Side-chain swaps in a minibinder against a Cuscuta epithymum RNase H domain protein

The target is an RNase H type-1 domain-containing protein from Cuscuta epithymum.

Target sequence, possibly a single domain of the protein: MQKAWGFVNGWRSAQSKESRPEQGAIGTVQRWRRPQEGWLKANVDAAVGSQGRGLGWVLRDAAGSFVAAGVQSWNGDCSPLEAELLGIREVLSWLKEQAWDNVEIESDSSLAVSEIQGGTSWSSGGLLAEDIREISSGFNNLSFSFIRRSANRVAHMLAKAACSMSDSQFWVNSPPSCIMKALSFDLINDN

Starting sequence of the 63-residue minibinder: NIDILEWILYQHFKRFLYFAKKYKENGDGEGKVKFRSKFDFDRKSFIKFLKKFLKFKEKQEEK

None of these binders has been made or assayed; all structures and binding effects are predictions.

Applied to the starting sequence, F56Y is predicted to favor binding. F56, in the binder's second helix, rests against target W122, S123, S124 and L127, and tyrosine keeps the same neighbors. Elsewhere, target L128 trades its contact with binder L5 for one with I8. A ring bearing a hydroxyl may suit this partly polar patch, although no new hydrogen bond appears. This design becomes the parent sequence.

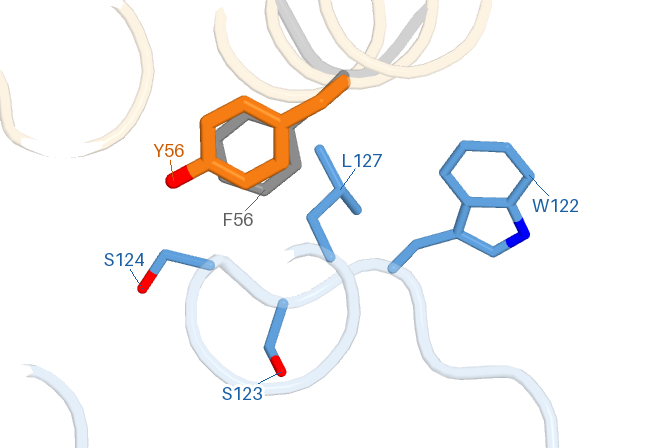
F56Y beside target W122, S123, S124 and L127, with the old side chain in gray, the new one in orange and target residues in blue. The close-ups each come from a single predicted structure, whose polar contacts are dashed; only those that persist from model to model count as bonds in the text.

For this binder, H12Y is expected to hinder binding. H12, in the binder's first helix, hydrogen-bonds to target R89 and D131, whereas the tyrosine variant cannot be placed reliably. Histidine can donate and accept hydrogen bonds on one compact ring, and the longer tyrosine probably fits this oppositely charged pair less well. The parent sequence keeps H12.

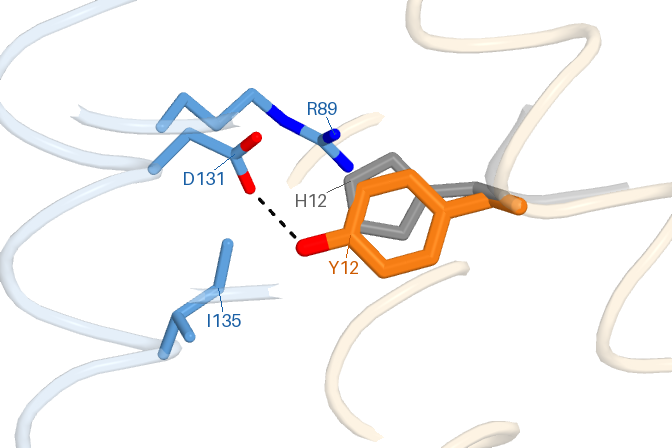
H12Y with target R89, D131 and I135.

With I8L, the modelled binder is likely far looser than the parent sequence. I8 in the first helix lies against target R89 and L128; with leucine, the binding geometry is uncertain. The two side chains are equal in size and similarly hydrophobic, which suggests that shape matters here, particularly isoleucine's branch next to the backbone. The swap is dropped.

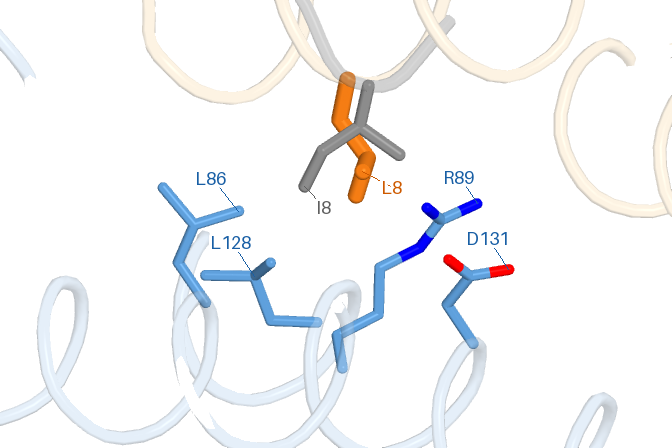
I8L with target L86, R89, L128 and D131.

The model estimates that I2L leaves binding about the same. Binder I2, at the start of the first helix, leans on target W74, which leucine only grazes. Loosening this contact has little predicted cost, so it may be peripheral to the interface. The parent sequence retains I2.

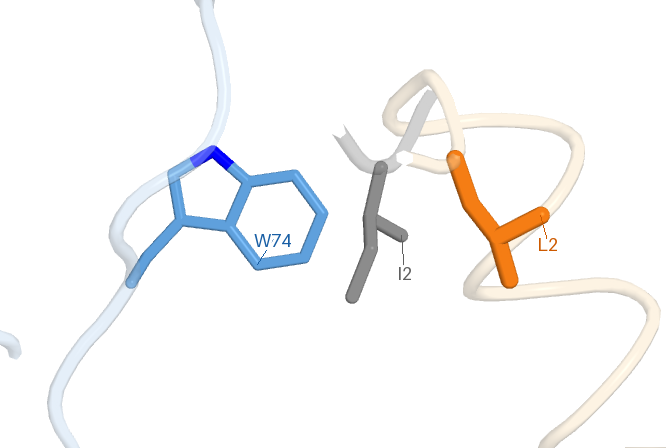
I2L next to target W74.

The predicted interaction of the K55Y variant loses strength against the parent sequence. K55 in the binder's second helix lies on target W122, and no dependable arrangement emerges for tyrosine. A flexible, positively charged side chain can pair well with a tryptophan ring, which may be what the rigid, neutral replacement lacks. K55 stays.

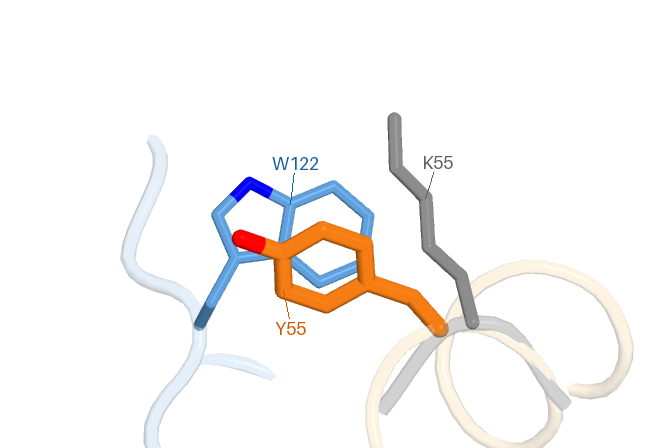
K55Y near target W122, with the variant laid onto the earlier design's pose.

Introduced into the parent sequence, L5Q is computed to disfavor binding. L5 in the binder's first helix contacts target S124 and L127, while the glutamine design has no well-defined placement. A polar amide is probably a poor substitute for leucine against the nonpolar side chain of target L127. The swap is not kept.

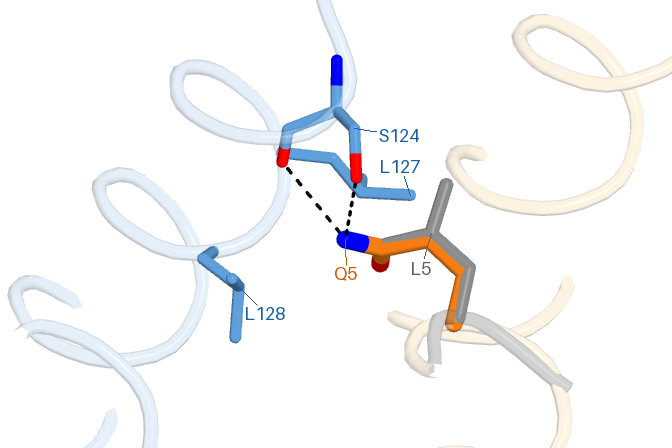
L5Q with target S124, L127 and L128.

In this binder, K52F hinders predicted binding. K52 in the second helix touches target L127 and E130 and forms a salt bridge with the latter. Where the phenylalanine sits is unresolved, but it has no charge to offer the glutamate, a plausible reason for the decline. The parent sequence is unchanged.

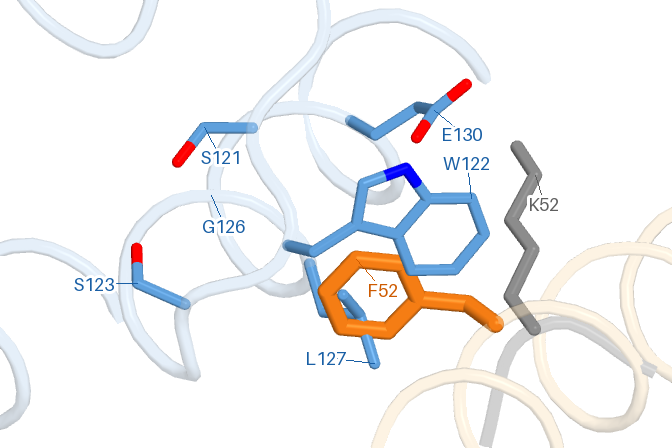
K52F laid onto the earlier design's pose, with target S121, W122, S123, G126, L127 and E130.

The K55L/Y56H design is predicted to bind more loosely than the parent sequence. Binder K55 and Y56 both contact target W122, and Y56 also covers S123, S124 and L127. Neither replacement can be located with confidence. Losing the charge at 55 or shrinking the ring at 56 could be responsible, but the effects cannot be separated, and both swaps are discarded.

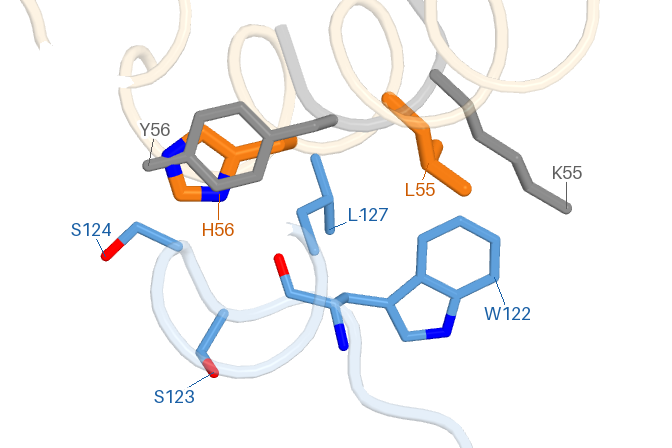
K55L/Y56H with target W122, S123, S124 and L127.

By the model's estimate, S45T boosts binding. S45 in the binder's second helix hardly reaches target E134, whereas threonine packs against it. One turn away, binder F41 gains contacts with target I135 and G138. The added methyl group may fill a small gap and help this stretch settle against the target helix. The design becomes the new parent sequence.

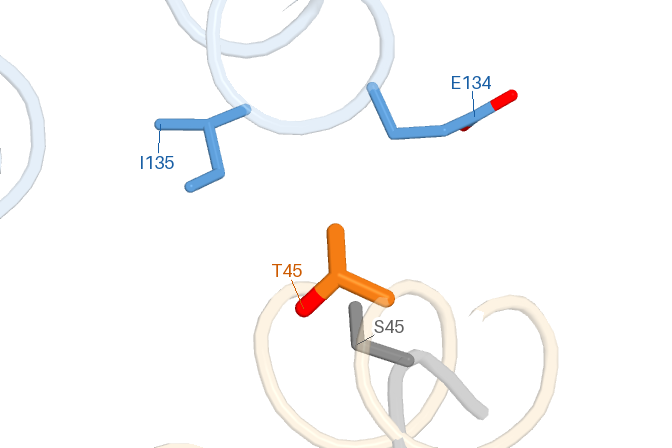
S45T with target E134 and I135.

The modelled interaction of the L5E variant is much weaker than that of the parent sequence. Binder L5 here sits against target S124, L127 and L128, and the glutamate variant finds no reliable fit. Burying a charge beside leucines is costly, and together with L5Q the result suggests that this position needs a hydrophobic side chain. L5 is retained.

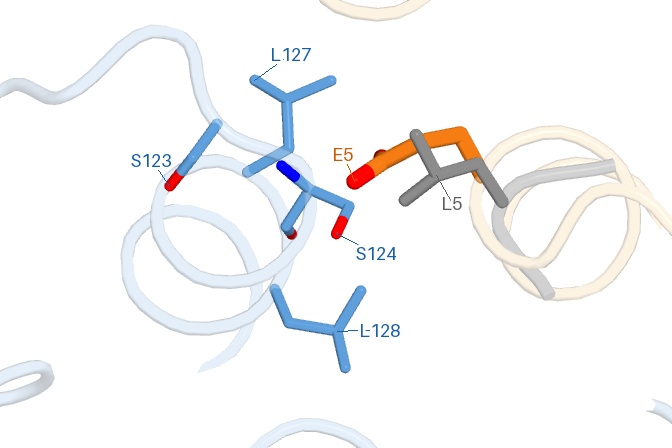
L5E laid onto the earlier design's pose, with target S123, S124, L127 and L128.

Applied to the parent sequence, H12R strongly disfavors predicted binding. Binder H12 hydrogen-bonds to target R89 and D131 and rests on D131. Arginine forms a salt bridge with D131 but brings its positive charge close to R89, and binder F41 loses its contacts with target I135 and G138. Repulsion and added length probably outweigh the new salt bridge. The swap is rejected.

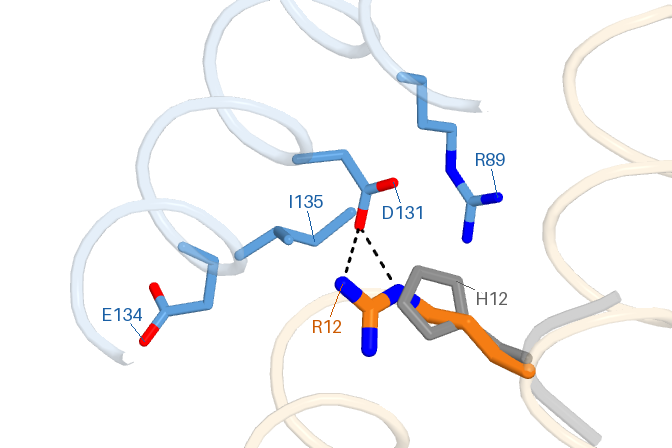
H12R with target R89, D131, E134 and I135.

For this binder, Q11Y/K52R is expected to hinder binding severely. Q11 in the first helix only brushes target R89, while K52 in the second lies against target W122 and E130. The positions of both new side chains are uncertain, so the contacts do not explain the loss, and neither swap can be blamed alone. Neither is carried forward.

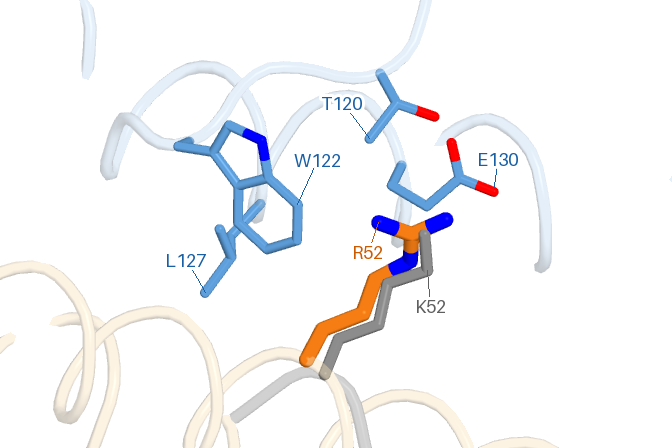
The K52R swap with target T120, W122, L127 and E130.

With K55R, computed binding is likely on par with the parent sequence. Arginine at binder position 55 rests on target W122 just as lysine does. Set beside K55Y, this supports the idea that a long, positively charged side chain suits the tryptophan. The parent sequence keeps its lysine.

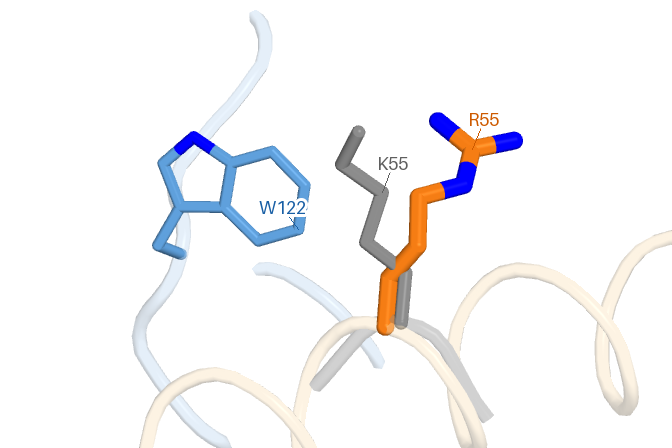
K55R next to target W122.

The model estimates that K38R makes little difference to binding. K38 in the binder's second helix has only marginal contact with target E97. Arginine lies along target K96 and hydrogen-bonds to its backbone, and binder K32 picks up a contact with target A99. Why these additions bring no clear benefit is not evident, and the swap is not adopted.

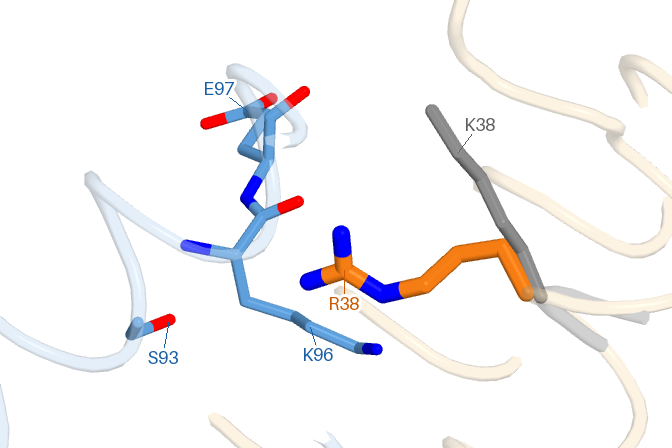
K38R with target S93, K96 and E97.

The predicted interaction of the I8V variant gains strength over the parent sequence. Binder I8 touches target L86, R89 and L128, and valine keeps only R89, so the contacts alone do not explain the gain. Valine preserves the branch next to the backbone that leucine lacks and is smaller than isoleucine, so it may fit a tight space with less strain. This design becomes the parent sequence.

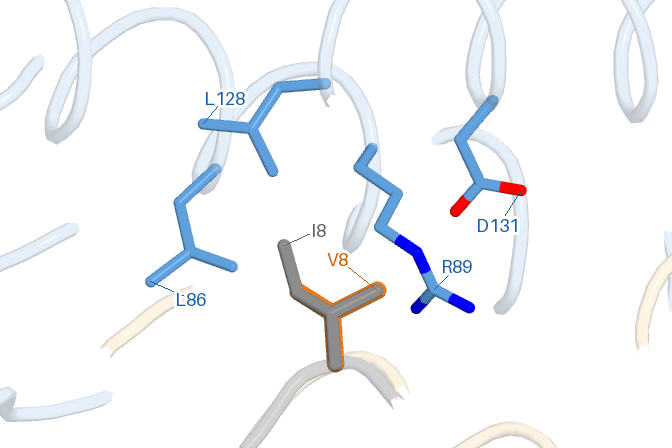
I8V with target L86, R89, L128 and D131.

Added to that parent sequence, I2W/V8Q is predicted to disfavor binding heavily. Binder position 2 gives up target W74 and merely skims G76 and D77. Binder position 8 leaves target R89 to touch L128 and hydrogen-bond to D131. Binder W7, Y56 and K59 lose contact with target E90, S124 and W122, respectively, and binder R15 approaches the like-charged target R89, although binder F19 and K38 gain contacts with target E97. The larger side chains may shift the whole interface, but their separate roles are unknown. Both swaps are dropped.

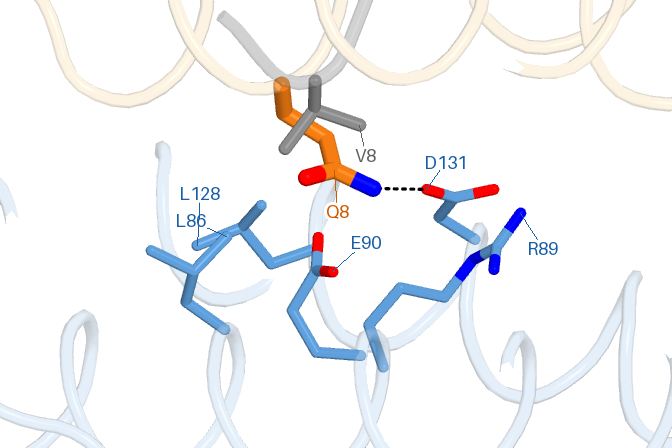
The V8Q swap with target L86, R89, E90, L128 and D131.

For this binder, Q11R/D42K helps predicted binding. Binder Q11 scarcely meets target R89, whereas arginine forms a salt bridge with target E90, despite lying near the positive R89. D42 in the binder's second helix has no stable partner, whereas lysine hydrogen-bonds to target S93 and lies against E97 in a salt bridge. Binder N1 gains hydrogen bonds to target E82 and the D77 backbone, and packs against E82. Binder N1, I2 and Y56 lose contact with target G76, W74 and S123, respectively. A better charge match to the target's glutamates probably underlies the gain, though neither swap is tested alone. Both enter the parent sequence.

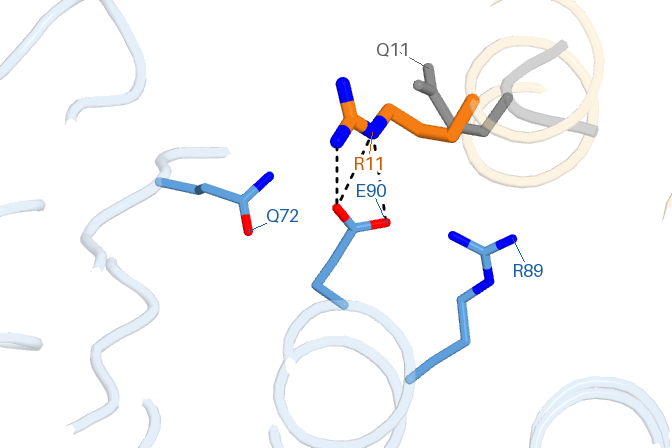
The Q11R swap with target Q72, R89 and E90.

With H12Y in this new background, the modelled binder is likely far looser than the parent sequence. Tyrosine, like histidine, lies against target R89 and D131 and hydrogen-bonds to D131, but the hydrogen bond to R89 disappears. Binder N1 also loses its hold on target E82 and the D77 backbone. As with the earlier swaps at position 12, the result suggests that histidine's ability to engage both charged residues matters. H12 stays.

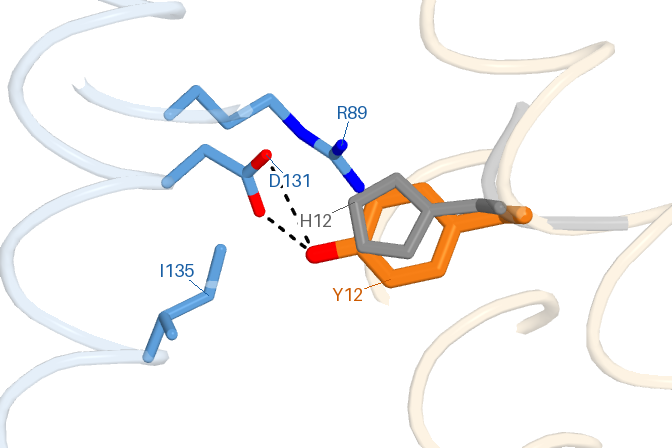
H12Y with target R89, D131 and I135.

The best design overall carries I8V/Q11R/D42K/S45T/F56Y. It is predicted to bind far better than the starting sequence, and its interface is modelled with confidence.

Final sequence: NIDILEWVLYRHFKRFLYFAKKYKENGDGEGKVKFRSKFDFKRKTFIKFLKKFLKYKEKQEEK

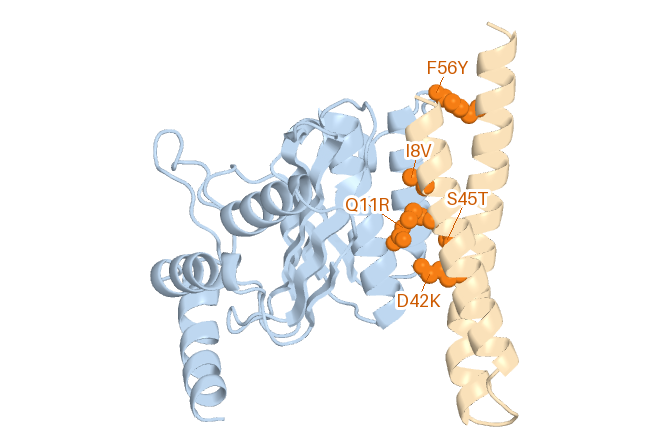
The whole final complex, with the target in pale blue, the binder in pale orange and the side chains that differ from the start as orange spheres.

On the binder's first helix, the predictions favor hydrophobic packing next to a closely fitted polar contact. Binder I4 and W7, neither of which is varied, cover target W74 and L86. Position 5 favors a nonpolar residue such as leucine against target L127 and L128. Position 8 favors a small side chain branched next to the backbone, with valine ahead of isoleucine, and position 12 favors histidine between target R89 and D131. Position 2 accepts isoleucine or leucine.

On the binder's second helix, the predictions favor threonine at 45 against target E134 and I135, lysine at 52, lysine or arginine at 55 on target W122, and tyrosine at 56 against target W122 and L127. Positive charges at binder positions 11 and 42, facing target E90 and E97, are favored as a pair. The predictions argue against glutamine or glutamate at 5, leucine at 8, tyrosine or arginine at 12, and the aromatic replacements tried at 52 and 55. K55L/Y56H, Q11Y/K52R and I2W/V8Q are disfavored as combinations.